Student: The target is Trafficking protein particle complex subunit 2-like protein: MAVCIAVIAKENYPLYIRSTPTESELKFHYMVHTSLDVVDEKISAMGKALVDQRELYLGLLYPTEDYKVYGYVTNSKVKFVMVVDSSNTALRDNEIRSMFRKLHNSYTDVMCNPFYNPGDRIQSRAFDTMVTSMMIQVC

The starting minibinder is: SESEKEKFVKEILRRMKRRNKNEKDKALVYFYARSTIDMFFGEEGLRLAKKVISKKVLEKILNSNNEKAKEMARKVLAQ

Here is the predicted structure of the unmutated complex.
Amino acid sequence: MAVCIAVIAKENYPLYIRSTPTESELKFHYMVHTSLDVVDEKISAMGKALVDQRELYLGLLYPTEDYKVYGYVTNSKVKFVMVVDSSNTALRDNEIRSMFRKLHNSYTDVMCNPFYNPGDRIQSRAFDTMVTSMMIQVC
Amino acid sequence: SESEKEKFVKEILRRMKRRNKNEKDKALVYFYARSTIDMFFGEEGLRLAKKVISKKVLEKILNSNNEKAKEMARKVLAQ
């Protein structure tokens, strides 16, 4: 499914990042980090239109030959970034939207924990399990 | 490779400074960059941060009013 999933604070540092355990892990982290410029650009371009449209899904941020990077932003300006293998034609736009909604719901559950301080790293086992289900595919 | 890791850490710093150019507390910007380095590189992050963030910058952070950034600077200097 996804090869990298990240949750990024409004200040653009990561609260959570998970990559498939391959030699490409650092490459995925680089792609996530550079994608934040595209996220900020889309948020700026949408401005009042984002509020009026109530659209949290940013869609495809950019493709490469091997990967596609998708984005999503919450009302609190926390960003979700997902890297997907380009060869995975089974993941269509609607499925990507559904995966982000599940991430948003799981993030909301983390925020409901009174011991979690917003801005801290996410250390929830339940959140980890949800991310694992999105990264494990086939078979 | 070690060279590619150092290049990426320098890029993290450059982009975090650019993305936060209006932030008046410069120690906070370095804290955000360090948190990013930590998350991306795990246990290597501290070593890589020491190679890339100058001692002069770390000492300026120690003289700041930001306690989280000061703690970060102490850990990097102790490496």

Tutor: All structures and binding effects here are predicted rather than measured.

Student: The first step is I12K/R15W/F40Q. The binder's Ile12 and Arg15 touch target His33, with Arg15 also reaching Thr34 and salt-bridging Asp37. Binder Phe40 contacts target Pro14, Ile17, His29 and His33. What happens?

Tutor: The calculation strongly disfavors it and finds no reliable bound arrangement. Making two hydrophobic contacts polar may be responsible, but the edits cannot be separated.

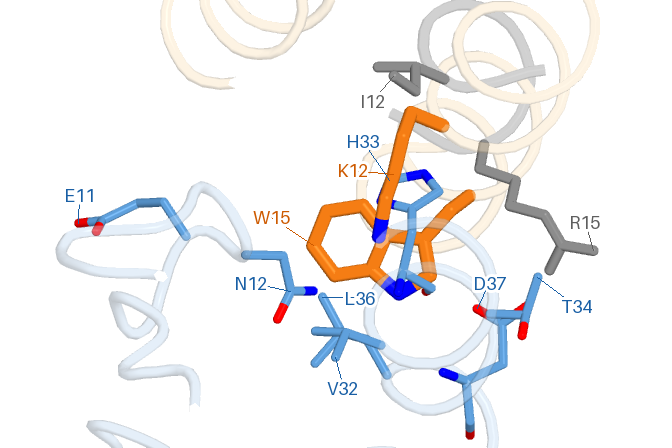
R15W and I12K overlaid on the earlier pose near target His33, Thr34 and Asp37, with old side chains gray, new ones orange and target residues blue. Throughout, dashed lines are the polar contacts of just the one model drawn; the description keeps to bonds found in a majority of the models.

Student: What about S1G/S35A/V76I? Only binder Ser35, in helix 2, steadily touches the target, at Tyr13.

Tutor: This is predicted to bind better and becomes the parent sequence. Ala35 still meets target Tyr13, while Gly1 and Ile76 stay clear. Alanine suits both a helix and an aromatic neighbor, though any of the three could contribute.

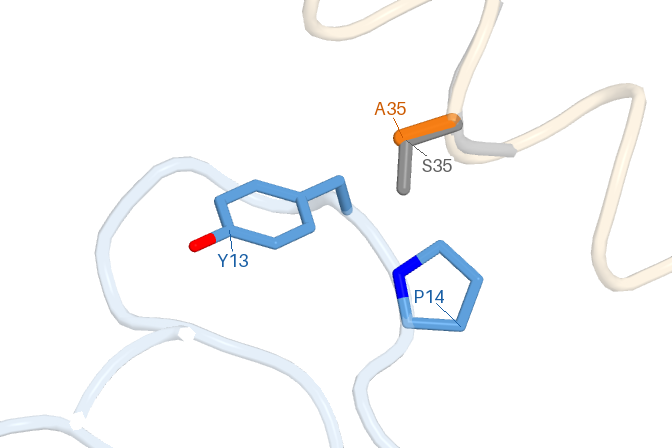
S35A beside target Tyr13 and Pro14.

Student: In K5R/Y32K/D38E, binder Tyr32 starts against target Glu11 and Tyr13, while Lys5 and Asp38 only graze target Leu26 and Arg121, respectively.

Tutor: Affinity is expected to fall sharply, and no dependable complex emerges. Losing the ring beside target Tyr13 is a plausible cause.

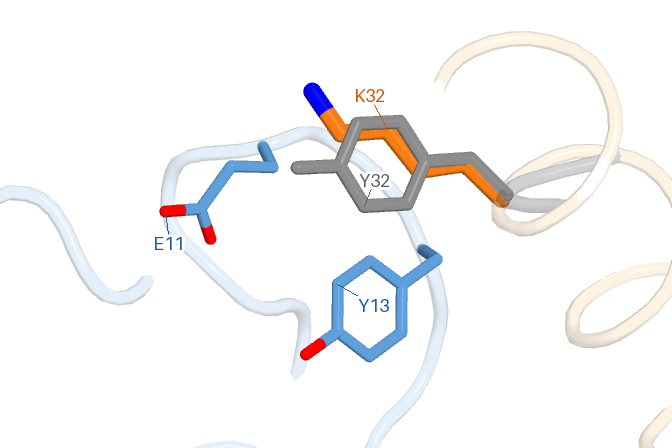
Y32K with target Glu11 and Tyr13.

Student: And F8G/M39Q/F41L? Binder Phe8, in helix 1, contacts target Leu26, His29, Tyr30 and His33. Binder Met39 lies along target Pro14 through Ile17 and Arg121, and binder Phe41 touches target Leu26.

Tutor: It is predicted to bind far worse, with no convincing placement. Glycine removes a ring and can loosen a helix, while glutamine puts a polar group on a largely hydrophobic patch; either could matter.

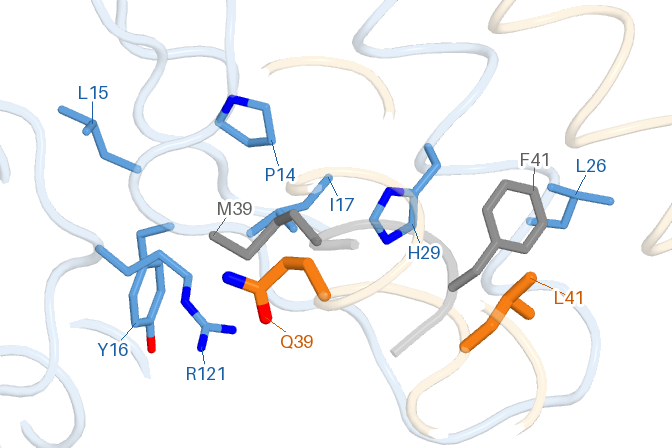
M39Q and F41L near target Pro14, Ile17, Leu26 and Arg121.

Student: How does R15Y/L28A fare? Binder Arg15 meets target His33, Thr34 and Asp37; binder Leu28 has no lasting contact.

Tutor: The modelled interface improves, and both edits join the parent sequence. Tyr15 hydrogen-bonds to target Asn12 and rests on His33 and Leu36. Binder Arg19 switches its salt bridge from target Asp37 to Asp40, though near the like-charged Lys79. A ring with a polar tip probably suits this mixed surface, but Ala28 may also help.

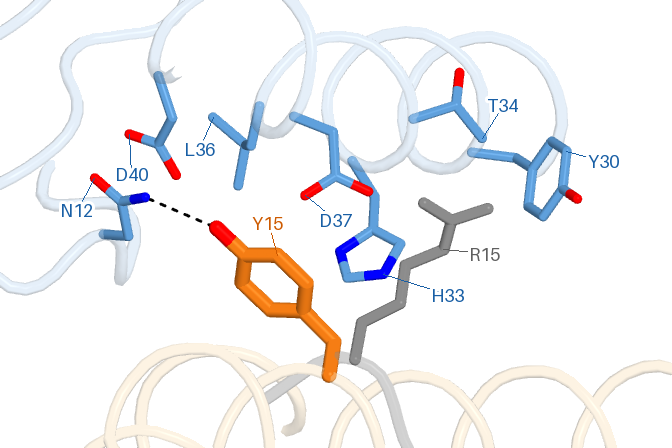
R15Y among target Asn12, His33, Leu36 and Asp37.

Student: R19Y/F40V replaces binder Arg19, which touches target Asn12 and Asp40, and Phe40, whose contacts include a backbone hydrogen bond to target His29.

Tutor: The calculation disfavors it heavily. Tyr19 hydrogen-bonds to the target's Lys10 backbone and touches Glu11, Asn12 and Asp40, without the salt bridge. Val40 retains only target His29, and seems too short to span the phenylalanine's site.

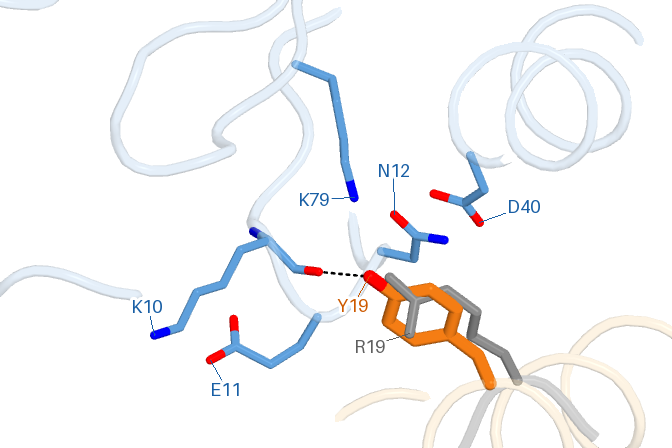
R19Y near target Lys10, Glu11, Asn12 and Asp40.

Student: What of F8H/F40Y/K68R? It alters the binder's Phe8 and Phe40, both against target His29 and His33, and Lys68, in helix 5, which pairs with target Asp120.

Tutor: A large loss of affinity is expected. His8 keeps only target Leu26, Tyr40 hydrogen-bonds to target His33 but leaves Pro14, and Arg68 loses the salt bridge. With all three sites disturbed, none can be singled out.

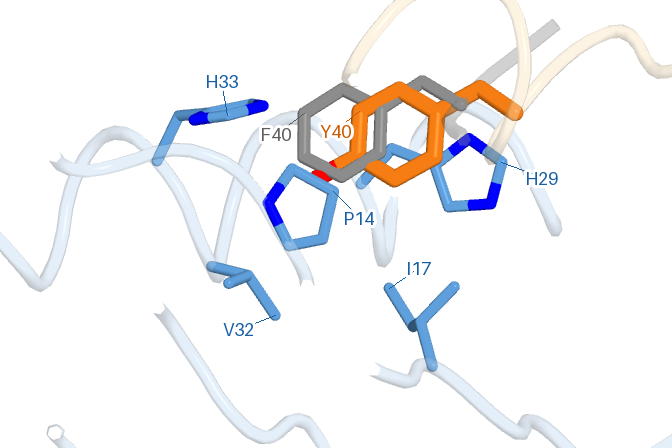
F40Y with target Pro14, Ile17, His29 and His33.

Student: Then E11K/K68F. Binder Glu11 just brushes target His33, and binder Lys68 has that salt bridge to target Asp120.

Tutor: The modelled interface deteriorates greatly. Lys11 leans on target Tyr30 and hydrogen-bonds to it, but Phe68 finds no stable partner. Losing the charge pair may be costly, as may reversing the charge at position 11.

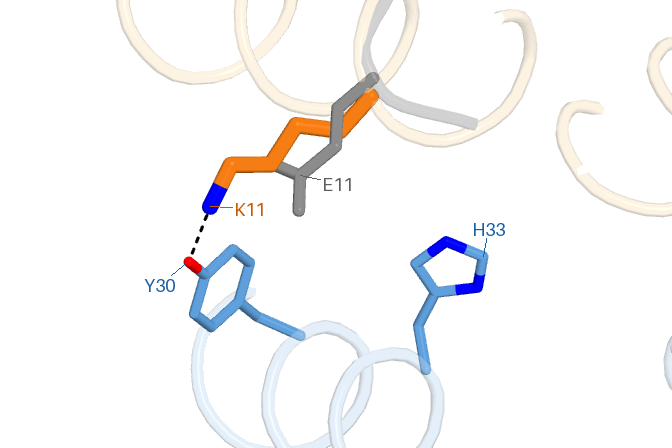
E11K near target Tyr30 and His33.

Student: What does R19T/F40Y do? Binder Arg19 pairs with target Asp40, and binder Phe40 spans target Pro14, Ile17, His29 and His33.

Tutor: Predicted binding is about unchanged, and the parent sequence stays. Thr19 hardly reaches target Asn12, while Tyr40 preserves contact with target Pro14, Ile17 and His29, including the backbone hydrogen bond. So tyrosine can fit here, and the Arg19 salt bridge appears dispensable in this combination.

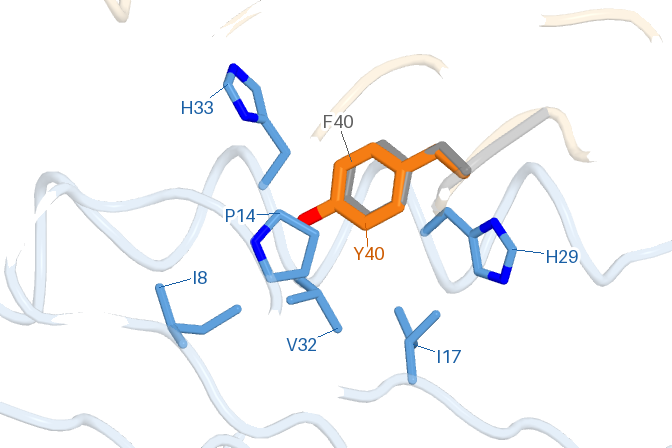
F40Y among target Pro14, Ile17, His29 and His33.

Student: E11L/I12T/F40M changes three binder residues around target His33: Glu11 skims it, while Ile12 and Phe40 rest on it.

Tutor: This is predicted to bind much worse. Leu11 touches target Tyr30 and Thr12 hydrogen-bonds to target His33. Met40 shifts to target Glu25, Leu26 and His29, abandoning Pro14 and Ile17, and binder Phe41 loses target Leu26. A flexible chain may not hold helix 2 in place as a ring does.

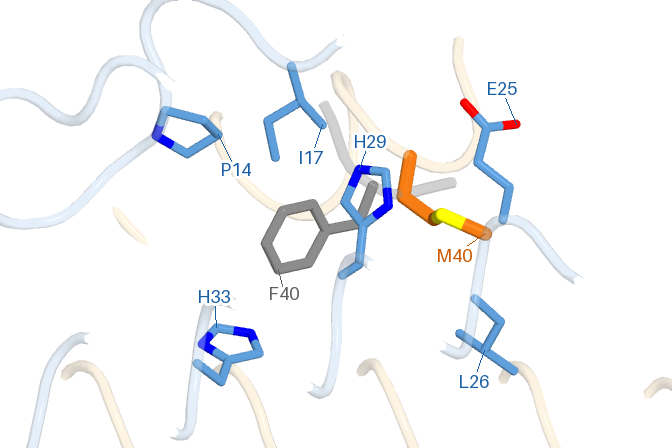
F40M with target Pro14, Ile17, Glu25, Leu26 and His29.

Student: And F8Y/E11R/M39Q? Binder Phe8 covers the target helix from Leu26 to His33, binder Glu11 grazes target His33, and binder Met39 follows target Pro14 through Ile17.

Tutor: It is strongly disfavored by the calculation, which yields no trustworthy complex. Both variants containing Gln39 behave this way, suggesting a need for hydrophobicity there, although both also alter Phe8.

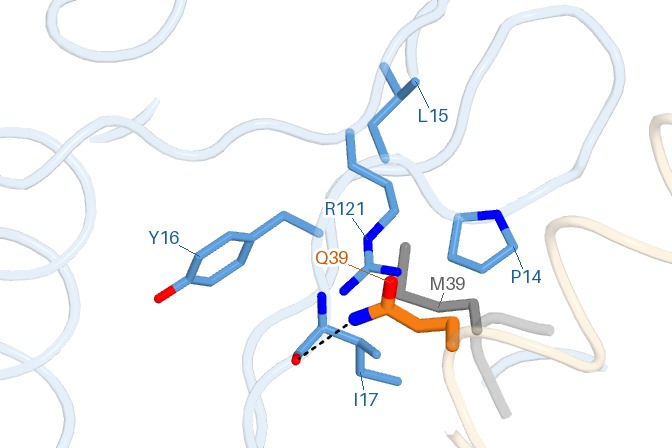
M39Q beside target Pro14 through Ile17 and Arg121.

Student: How about R19Y/F40E, replacing binder Arg19, by target Asn12 and Asp40, and binder Phe40, between target Ile17 and His29?

Tutor: Affinity is expected to drop steeply, with no credible binding position. Placing a carboxylate against target Pro14 and Ile17 would probably cost it water without adequate compensation.

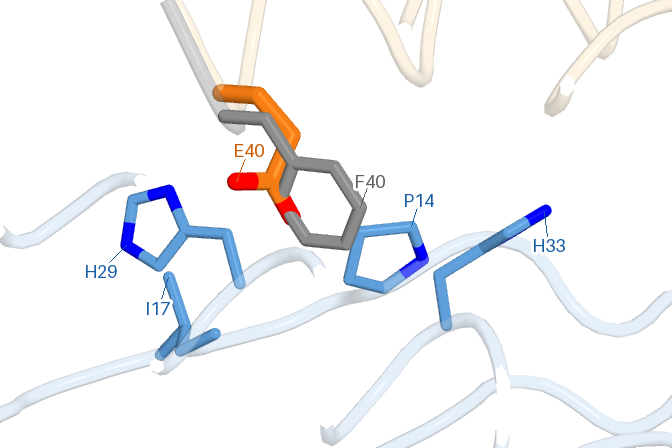
F40E overlaid on the earlier pose, with target Pro14, Ile17, His29 and His33.

Student: R19Q/F40L starts from those same two binder residues and contacts. What follows?

Tutor: The modelled interface deteriorates severely. Gln19 hydrogen-bonds to target Asn12 and Asp37, but Leu40 moves toward target Glu25 and Leu26, as methionine does. Binder Phe8 and Tyr15 both lose target His33. Hydrophobicity alone seems insufficient at position 40.

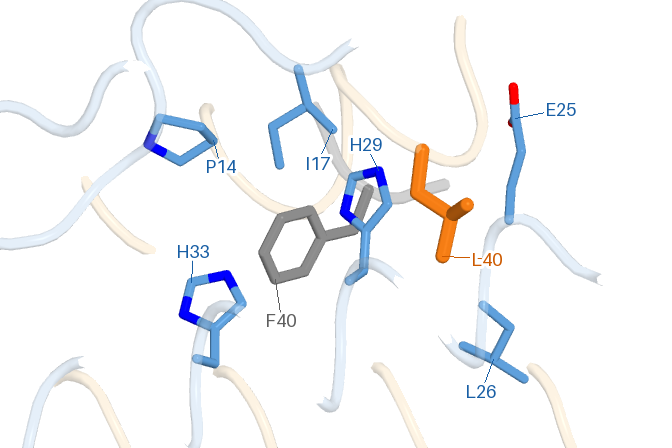
F40L near target Ile17, Glu25, Leu26 and His29.

Student: What about Y32F/F40L? Binder Tyr32 lies on target Glu11 and Tyr13, and binder Phe40 reaches from target Pro14 to His33.

Tutor: It is predicted to bind far worse. Phe32 keeps both of the tyrosine's partners, while Leu40 again leaves target Pro14, Ile17 and His33. The same shift with Arg19 intact points toward the missing ring at position 40.

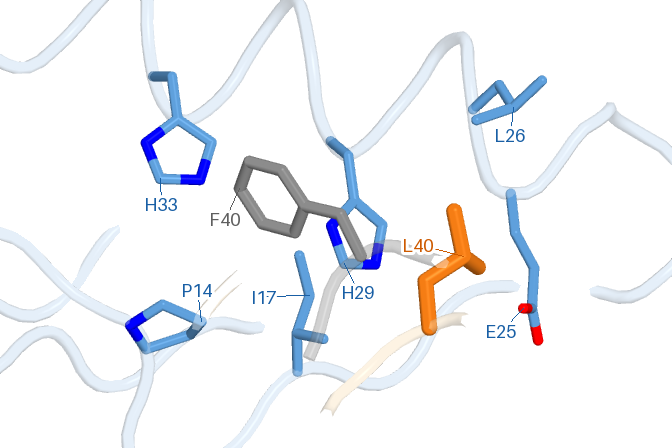
F40L with target Pro14, Ile17, Leu26 and His33.

Student: Y15W/N20Y edits helix 1, where binder Tyr15 contacts target Asn12, His33 and Leu36, and binder Asn20 scarcely meets target Glu11.

Tutor: The pair is expected to enhance affinity and enters the parent sequence. Trp15 contacts target Asn12, His33, Leu36 and Asp37, hydrogen-bonding to Asp37. Tyr20 lies on target Glu11 and hydrogen-bonds to its backbone and to Asn12. Both rings offer broad surfaces with polar groups, so either may help. In hindsight, the first step's result probably owes more to I12K or F40Q than to tryptophan.

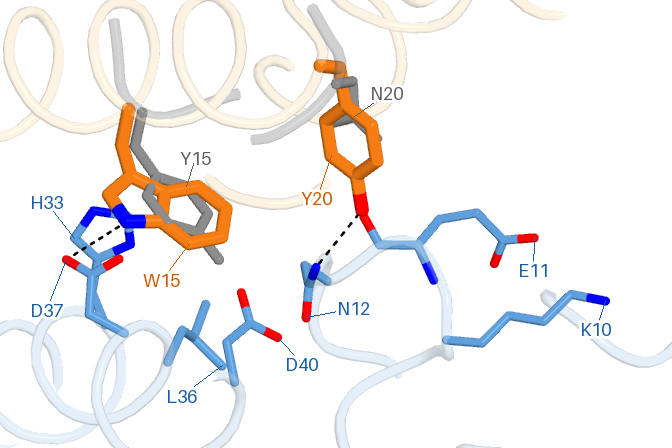
Y15W and N20Y among target Glu11, Asn12, His33, Leu36 and Asp37.

Student: And T36I/F41L? Binder Thr36 sits on target Pro14, and binder Phe41 on target Leu26.

Tutor: The calculation disfavors it by a wide margin and cannot settle on a bound structure. Isoleucine might crowd the proline, or leucine might cover Leu26 poorly, but there are no new contacts to judge by.

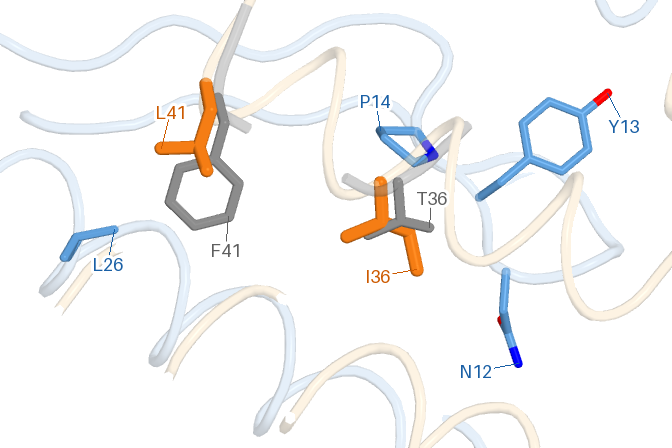
T36I and F41L near target Pro14 and Leu26.

Student: In F8A/M16Y, binder Phe8 begins against target Leu26, His29, Tyr30 and His33, and binder Met16 against target Asn12 and Tyr13.

Tutor: This is expected to reduce affinity. Ala8 keeps only target His29. Tyr16 hydrogen-bonds to target His33 and the Asn12 backbone but leaves Tyr13. Those bonds may partly offset the lost ring, which could explain a milder decline than in other variants at position 8.

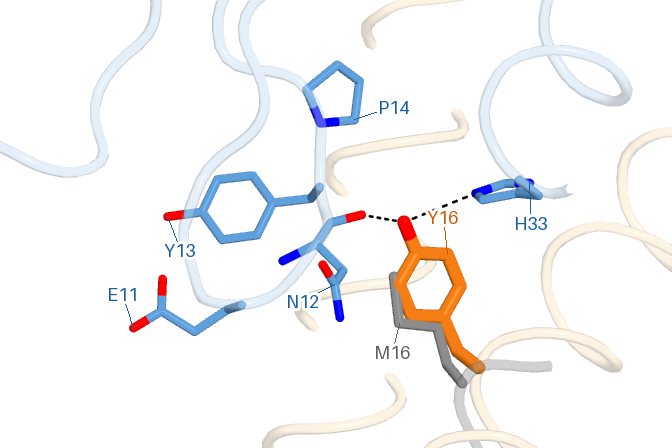
M16Y with target Asn12, Tyr13 and His33.

Student: What about K5H/F8M? Binder Lys5 lightly touches target Leu26, and binder Phe8 has those same partners on the target helix.

Tutor: It is predicted to bind much worse. His5 settles against target Leu26, but Met8 retains only target Tyr30. Methionine probably cannot reproduce the ring's broad, flat contact.

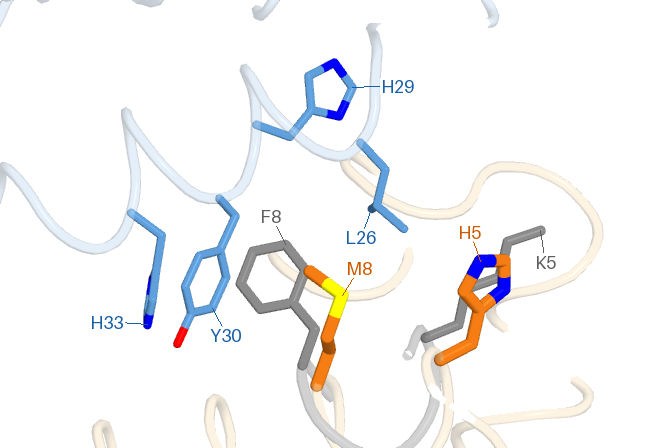
F8M and K5H beside target Leu26, His29, Tyr30 and His33.

Student: Which design comes out best overall?

Tutor: The parent sequence carrying S1G/R15W/N20Y/L28A/S35A/V76I is predicted to bind far better than the start, with a confidently modelled interface: GESEKEKFVKEILRWMKRRYKNEKDKAAVYFYARATIDMFFGEEGLRLAKKVISKKVLEKILNSNNEKAKEMARKILAQ

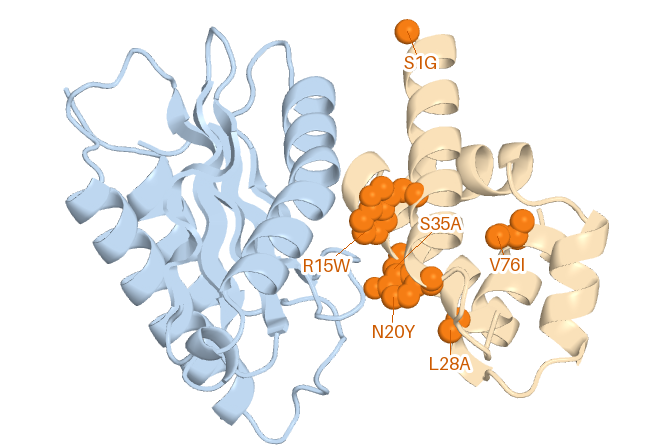
The whole final complex, with the target pale blue, the binder pale orange and side chains differing from the start as orange spheres.

Student: So what does this target want from a binder?

Tutor: The predictions favor aromatic rings against the target helix. Binder Phe8 covers target Leu26, His29, Tyr30 and His33, while binder Phe40 bridges that helix to target Pro14 and Ile17; tyrosine at 40 is tolerated in one combination. Beside it, they favor keeping the binder's hydrophobic Met39 along the target strand and Phe41 on target Leu26.

Around the target loop from Glu11 to Pro14, they favor rings that can hydrogen-bond at binder positions 15 and 20, with Trp15 also reaching target Asp37. Binder Met16, Tyr32 and the small Ala35 meet target Tyr13, and binder Thr36 meets target Pro14. Binder Asp38 and Lys68 supply complementary charges for target Arg121 and Asp120, while the salt bridge from binder Arg19 looks less essential.

The predictions argue against non-aromatic side chains at binder position 40, replacing Phe8, making Met39 polar, or giving up Lys68. Since every edit comes with others, these preferences are inferences, best supported at positions 8 and 40.